Side-chain replacements in a minibinder against a minor tail protein

This site on the minor tail protein from Dolichocephalovirinae posed a mixed chemical problem. Its strands and loops displayed aromatic and other nonpolar side chains among charged ones, so a binder had to cover greasy surface without burying unpaired charges. All binding outcomes and structures here came from computation, and none was measured.

Target sequence: MNPFDSLRRVLTSKALAAANAAGLAGRIEMPNSEFKKPPNKEMYASFWYKTGGSRQAELGGRRGFELTVGIYQFDILVPEKTGDGPGLRAADYLRARFNRREWMVEPDGYLKMLVSNVKTPFDGAQNGYWRIIVDGTFHYYYRDPNADDFRD

Starting sequence of the 88-residue helical binder: PHFKSDDELLEYAKRELAGLLDRNLEKIVAVKDPVEQEEEADDEFLEYMRAAERILRKAKPDISDQTVEVLKANLIIVFVRRLKRALQ

A model of the two together, with the target as the first chain:
């Protein structure tokens, strides 16, 4: 059992599916992956997440669940001087696909996405791109393979 | 109803959800395209989880949020096992 690899797979799979449906197919960077920015100053995105500490979510007995809290983020890089409509439409779509969703994480885990937010830049364009952020918190419940039914 | 333990509450929720689970699985199996079937399964899973929360909170109005989430996580085991069988 690899609970954090399972989490990675679900988060990246759902992020990729959402990006593809938002018109960003082939234009989304995933964590620690090869990615080349579009050559013609097209809109693109990146997805990342971070996990925090884990704690036991079990109320005793044979349940053996742990809870990990984390954050996820899409960065949407919009070419400057092309308006903000296309980027905000993509952000709305990504938000809709993540907002308050709950997903199975096989074999026996579950990923709860909390409220998703859309954030726009204060500083304007950087390096020819505006950055729009879609982010949120997630709660990941998973079974610890070393959790016993009883504590000695 | 009054429950002596979270395990009794869990077993009650399993019984109350049994009919919904049957309908959730029927809907998933009916979708033949693999991509659309995965999307249907995601939607049916969300419905199941939301129904589970409603049942738990109605049965025990003072239940804590953490207990709700732990019991929902235990109900996922039932959903996953039944879905795997239905797709075999």
């Amino acid at each position: 059992m690899n609970p954090f690899d399972s989490l990675r797979r679900v988060l990246t799979s759902k992020a990729l599916a959402a990006a593809n449906a938002a018109g960003l197919a082939g234009r989304i960077e995933m964590p620690n992956s090869e990615f080349k920015k579009p050559p013609n100053k097209e809109m693109y995105a990146s997805f990342w997440y971070k996990t925090g500490g884990s704690r036991q979510a079990e109320l005793g007995g044979r349940r053996g669940f742990e809870l990990t809290v984390g954050i996820y983020q899409f960065d949407i890089l919009v070419p400057e001087k092309t308006g903000d409509g296309p980027g905000l439409r993509a952000a709305d779509y990504l938000r809709a696909r993540f907002n308050r969703r709950e997903w199975m994480v096989e074999p026996d885990g579950y990923l709860k996405m909390l409220v998703s937010n859309v954030k726009t830049p204060f500083d304007g364009a950087q390096n020819g791109y505006w950055r729009i952020i879609v982010d949120g918190t997630f709660h990941y419940y998973y079974r610890d393979p070393n959790a016993d039914d009883f504590r000695d | 109803p009054h429950f002596k333990s979270d395990d009794e509450l869990l077993e009650y929720a399993k019984r109350e959800l049994a009919g919904l689970l049957d309908r959730n699985l029927e809907k998933i199996v009916a979708v033949k395209d693999p991509v659309e079937q995965e999307e249907e399964a995601d939607d049916e899973f969300l419905e199941y989880m939301r129904a589970a929360e409603r049942i738990l909170r109605k049965a025990k109005p003072d239940i804590s949020d953490q207990t709700v989430e732990v019991l929902k996580a235990n109900l996922i085991i039932v959903f996953v096992r039944r879905l795997k069988r239905a797709l075999q």

Each mutant carried replacements in the binder and was built from, and compared with, the current lead, initially the starting design.

The first mutant combined D6F, D42W and A73V. Asp6 had grazed target Leu59, Asp42 had paired with target Lys14 and touched Trp103, and Ala73 had rested on target Phe65 and Tyr141. The predicted interface was far worse than the current lead's. All three new side chains found packing partners, but Lys14 lost its salt bridges to binder positions 38 and 42, and target Arg101 lost its bridge to binder Asp43. Extra packing apparently could not repay those losses.

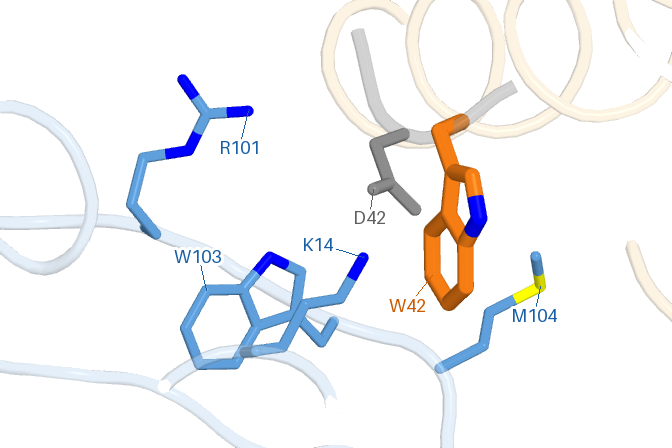
D42W is shown with the old side chain in gray, the new in orange, and target Lys14, Arg101, Trp103 and Met104 in blue. The close-ups each come from a single predicted structure, whose polar contacts are dashed; the discussion ignores those that don't recur across predictions.

D7H changed a first-helix aspartate that had brushed target Arg63. It made predicted binding essentially no different. His7 found no steady partner, suggesting a peripheral position.

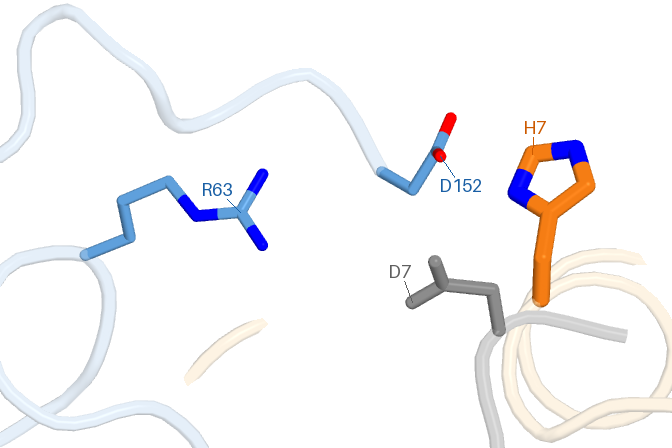
D7H is shown with target Arg63 and Asp152.

Next came D42E, D43S and E69P, at acids that had paired with target Lys14, Arg101 and Lys112, respectively. With these applied, modelled binding was roughly maintained. Glu42 kept its bridge and hydrogen-bonded to target Trp103, Ser43 lost contact, and Pro69 lay against target Tyr110 and Tyr141. New contacts may have offset the lost bridges.

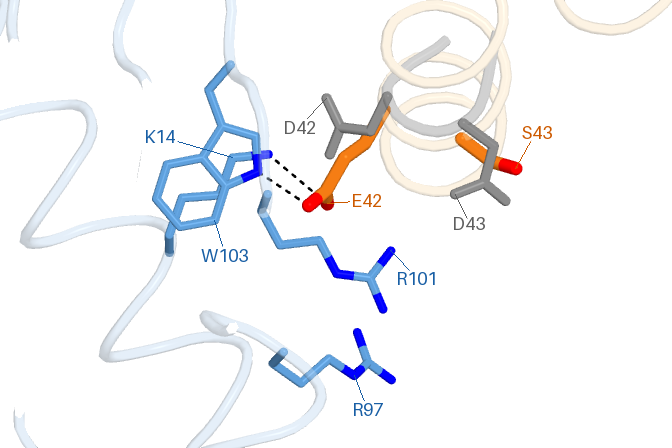
D42E and D43S are shown with target Lys14, Arg101 and Trp103.

D43Y, E69D and K72E altered two of those acids and Lys72, which had paired with target Glu102 and hydrogen-bonded to Tyr110. This mutant showed far poorer predicted binding and could not be placed reliably on the target. Repulsion between binder Glu72 and target Glu102 was one possible cause.

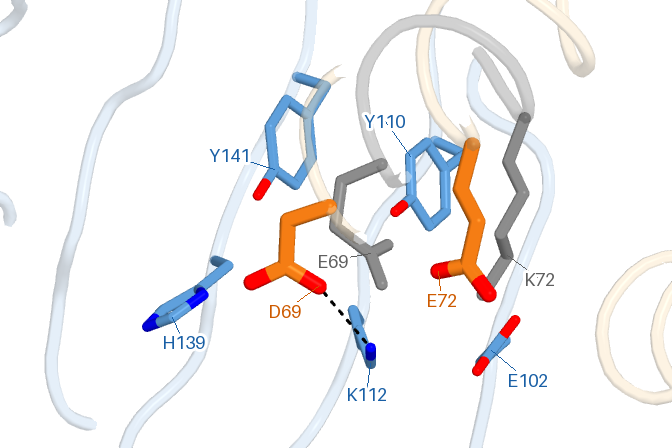
E69D and K72E are shown with target Glu102, Tyr110, Lys112 and Tyr141.

D42Y, F45S and E69V replaced the partners of target Lys14 and Lys112, along with a ring lying across target Glu102, Trp103 and Met104. The computed interface fell far below the current lead's, and no dependable binding geometry emerged. Losing two charges and a broad packing surface together was probably too costly.

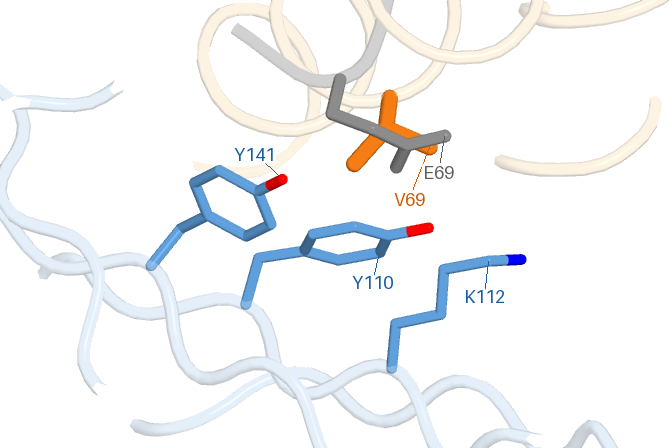
E69V is shown with target Tyr110, Lys112 and Tyr141.

D7S, E69V and N74E followed. Asp7 had skimmed target Arg63, Glu69 had engaged target Tyr110, Lys112 and Tyr141, and Asn74 had touched target Phe65. The replacements made predicted binding weaker. Ser7 had no steady contact and Val69 kept only Tyr141. Glu74 paired with target Arg143, perhaps too little compensation when Tyr110 had lost its hydrogen bonds to binder positions 69 and 72.

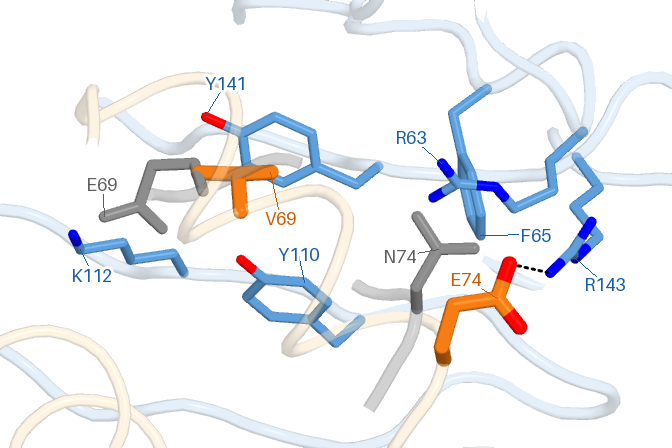
E69V and N74E are shown with target Phe65, Tyr110, Lys112, Tyr141 and Arg143.

R23K exchanged a first-helix arginine with no stable target contact. With it applied, expected binding stayed about level. Lysine preserved the charge and likewise stayed off the interface.

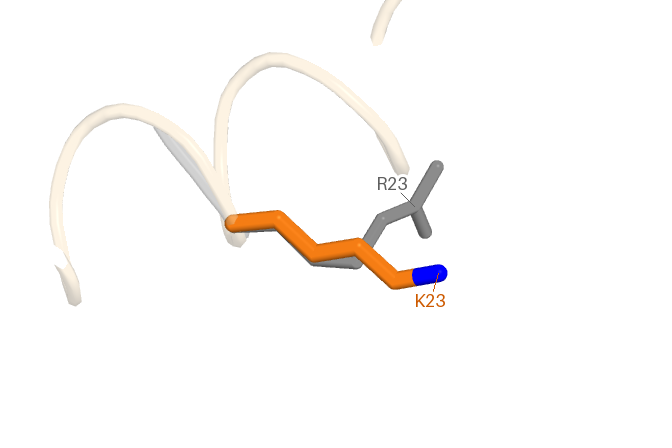
R23K is shown, with no target residue near enough to draw.

F45M replaced the second-helix ring covering target Glu102, Trp103 and Met104. The mutant showed practically unchanged predicted binding. Met45 covered the same residues, suggesting that nonpolar bulk mattered more than aromaticity.

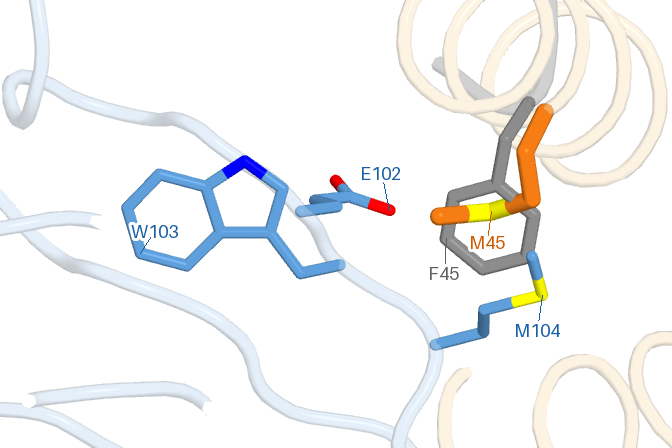
F45M is shown with target Glu102, Trp103 and Met104.

E69L, I77M and F79L altered third-helix residues that had contacted target Lys112, Phe65 and Met104, respectively. The modelled interface was much worse than the current lead's. Met77 added target Phe150, but Leu69 made no polar contacts and Leu79 scarcely reached Met104. Either loss could have contributed.

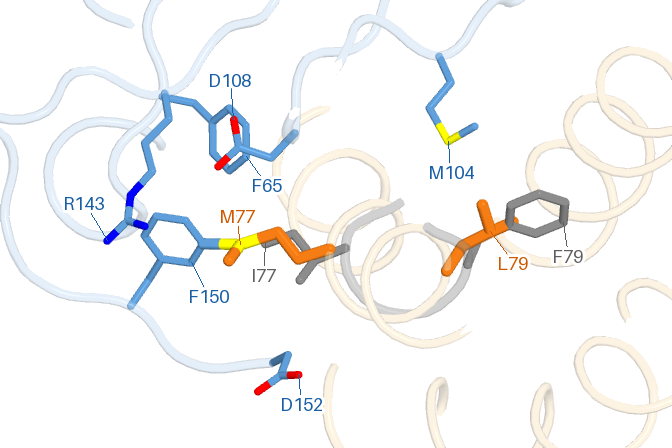
I77M and F79L are shown with target Phe65, Met104 and Phe150.

E69D, V70M and V80A changed the same helix, where Glu69 had paired with target Lys112, Val70 had touched target Ala57, and Val80 had met target Met104. Together they made predicted binding much stronger, and this mutant became the current lead. Asp69 kept the bridge and hydrogen-bonded to target Tyr141, Met70 spread over target Ala57, Glu58, Phe65 and Tyr141, and Ala80 touched target Asp108. Broader packing with the charge preserved may have helped, although no replacement was tested alone.

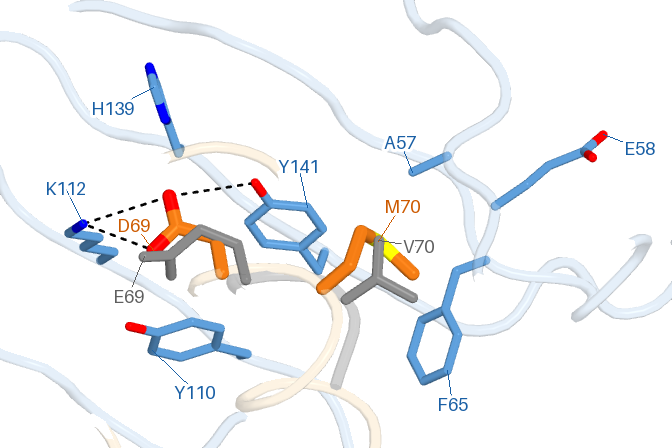
E69D and V70M are shown with target Ala57, Phe65, Lys112 and Tyr141.

L46Q replaced a second-helix leucine resting on target Arg101 and Glu102. With it applied, computed binding was reduced. Gln46 kept both contacts and hydrogen-bonded to the Glu102 backbone, but stripping water from its amide may have cost more than that bond returned.

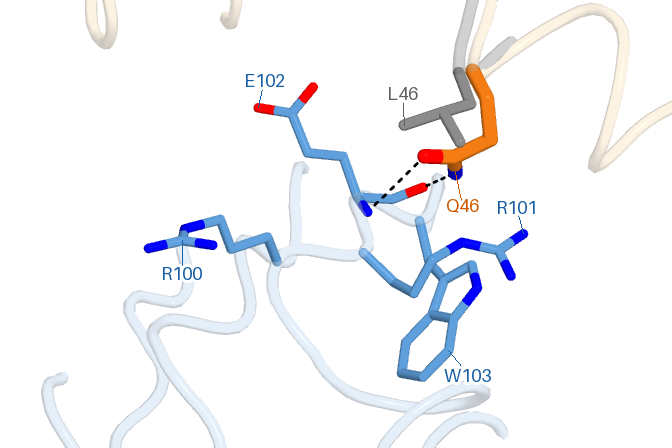
L46Q is shown with target Arg101 and Glu102.

D6V changed an aspartate that now leaned on target Leu59. The mutant showed about the same predicted binding. Val6 touched Leu59 too, so the charge seemed dispensable.

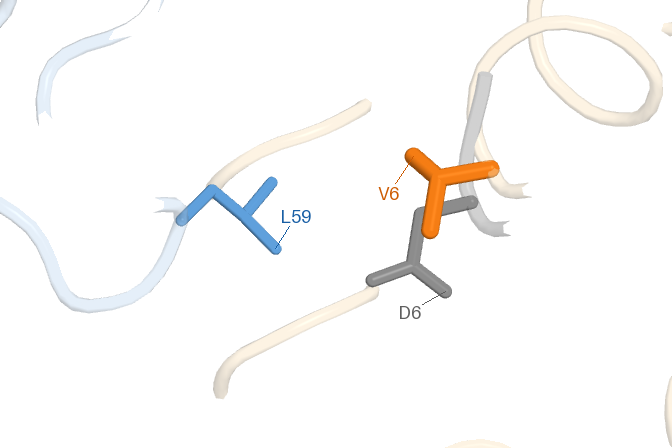
D6V is shown with target Leu59.

D42E, I76R and F79G came next. Asp42 had paired with target Lys14, Ile76 had contacted target Met104, Asp108 and Tyr110, and Phe79 had grazed Met104. The predicted interface was far poorer than the current lead's. Glu42 kept its bridge, Arg76 lay against Met104 and Tyr110, and Gly79 lost contact. Since D42E had been tolerated earlier, the likelier causes were a charge in nonpolar surroundings and a helix-loosening glycine.

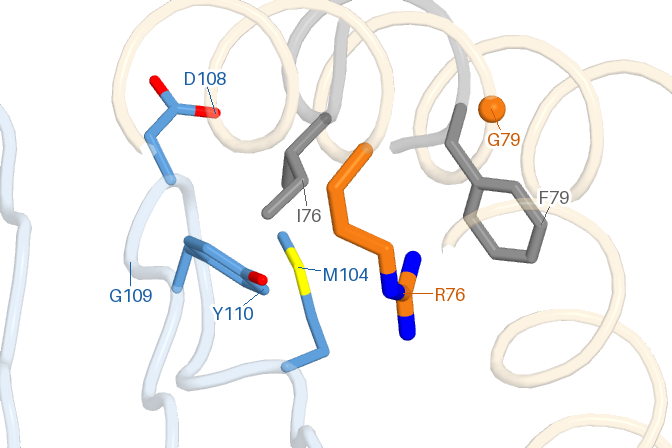
I76R and F79G are shown with target Met104, Asp108 and Tyr110.

D6V, D42I and K72M removed charged side chains that had met target Leu59, Lys14 and Glu102, respectively. They made modelled binding far weaker, leaving the binder's placement uncertain. D6V alone had been neutral, which pointed to the loss of one or both salt bridges.

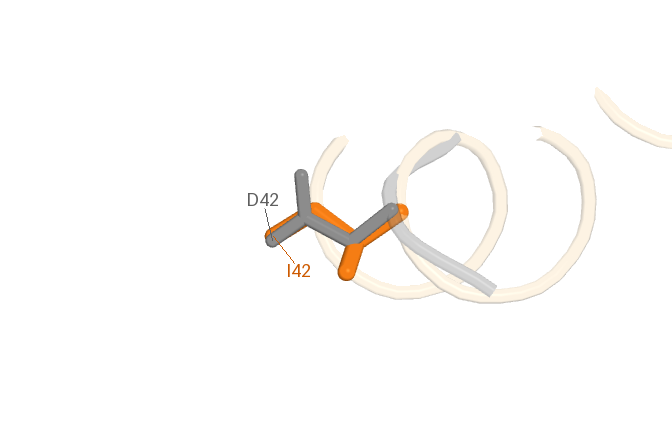
D42I is shown with the old binder overlaid on the new pose and no target residue near enough to draw.

I76A shortened the third-helix side chain touching target Met104, Asp108 and Tyr110. With it applied, predicted binding was enhanced, and this mutant became the current lead. Ala76 touched only Tyr110, while binder Phe45 and Ala73 gained contact with that ring and binder Met49 reached target Glu102. The smaller residue probably let its neighbours settle closer.

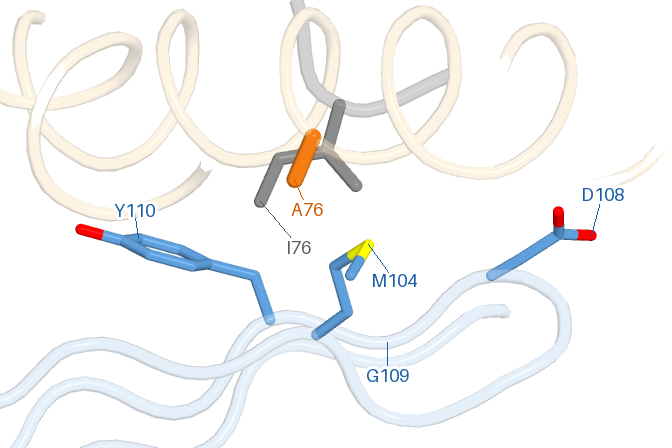
I76A is shown with target Met104, Asp108 and Tyr110.

D7E, M49I and M70V followed. Asp7 had now paired with target Arg62, Met49 had touched target Glu102 and Tyr110, and Met70 had touched target Leu59 and Tyr141. The mutant showed similar computed binding and was not kept. Glu7 lost the bridge, Ile49 kept both contacts, and Val70 met target Ala57 and Leu59. Methionine at 70 therefore seemed inessential in this setting.

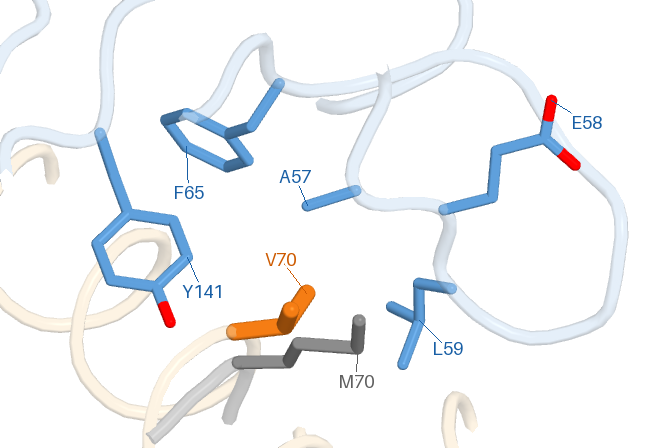
M70V is shown with target Ala57, Leu59 and Tyr141.

F45Y, A73F and A76Y enlarged three residues that had all touched target Tyr110. The expected interface was much worse than the current lead's. Phe73 and Tyr76 reached target Gly109, but Tyr45 and Tyr76 lacked contact with Tyr110, and binder Glu38 lost its bridge to target Lys14. The added rings may have propped the helices away from the surface.

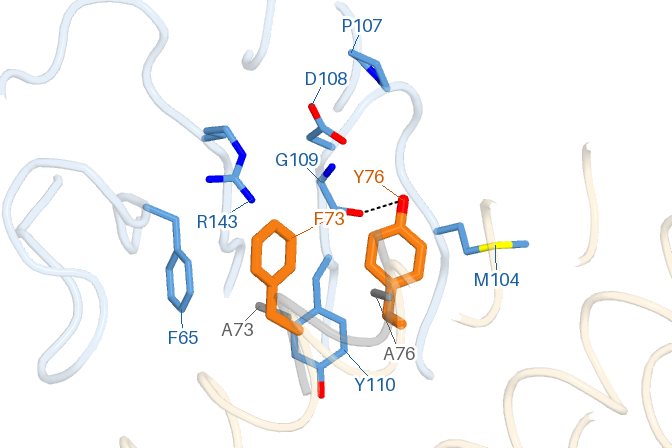
A73F and A76Y are shown with target Phe65, Met104, Gly109 and Tyr110.

The best design overall carried E69D, V70M, I76A and V80A, and was predicted to bind far better than the start, with a confidently modelled interface.

Final sequence: PHFKSDDELLEYAKRELAGLLDRNLEKIVAVKDPVEQEEEADDEFLEYMRAAERILRKAKPDISDQTVDMLKANLAIVFARRLKRALQ

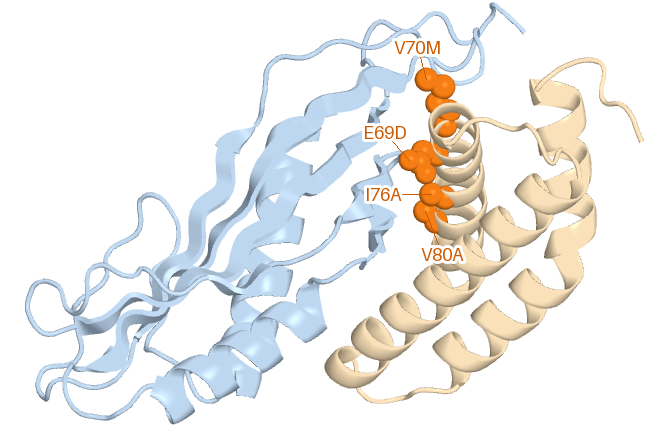
The whole final complex is shown with the target in pale blue, the binder in pale orange, and side chains differing from the start as orange spheres.

For this target, the predictions favored close nonpolar packing bordered by complementary charges. On the binder's second helix, that meant acids at 38 and 42 facing target Lys14, phenylalanine or methionine at 45 across target Glu102 to Met104, and leucine over glutamine at 46. On the third, it meant lysine at 72 for target Glu102, alanines at 73 and 76 against target Tyr110, a nonpolar residue at 70, and Phe79 and Ala80 beside target Met104. An acid at 69 suited target Lys112, although proline was tolerated in one combination.

The predictions disfavored mutants that removed the charge at 42 or 72, put valine or leucine at 69, enlarged 73 or 76, or trimmed 79. Most of those warnings came from combined replacements, so the firmest single lessons were to keep position 46 nonpolar and position 76 small.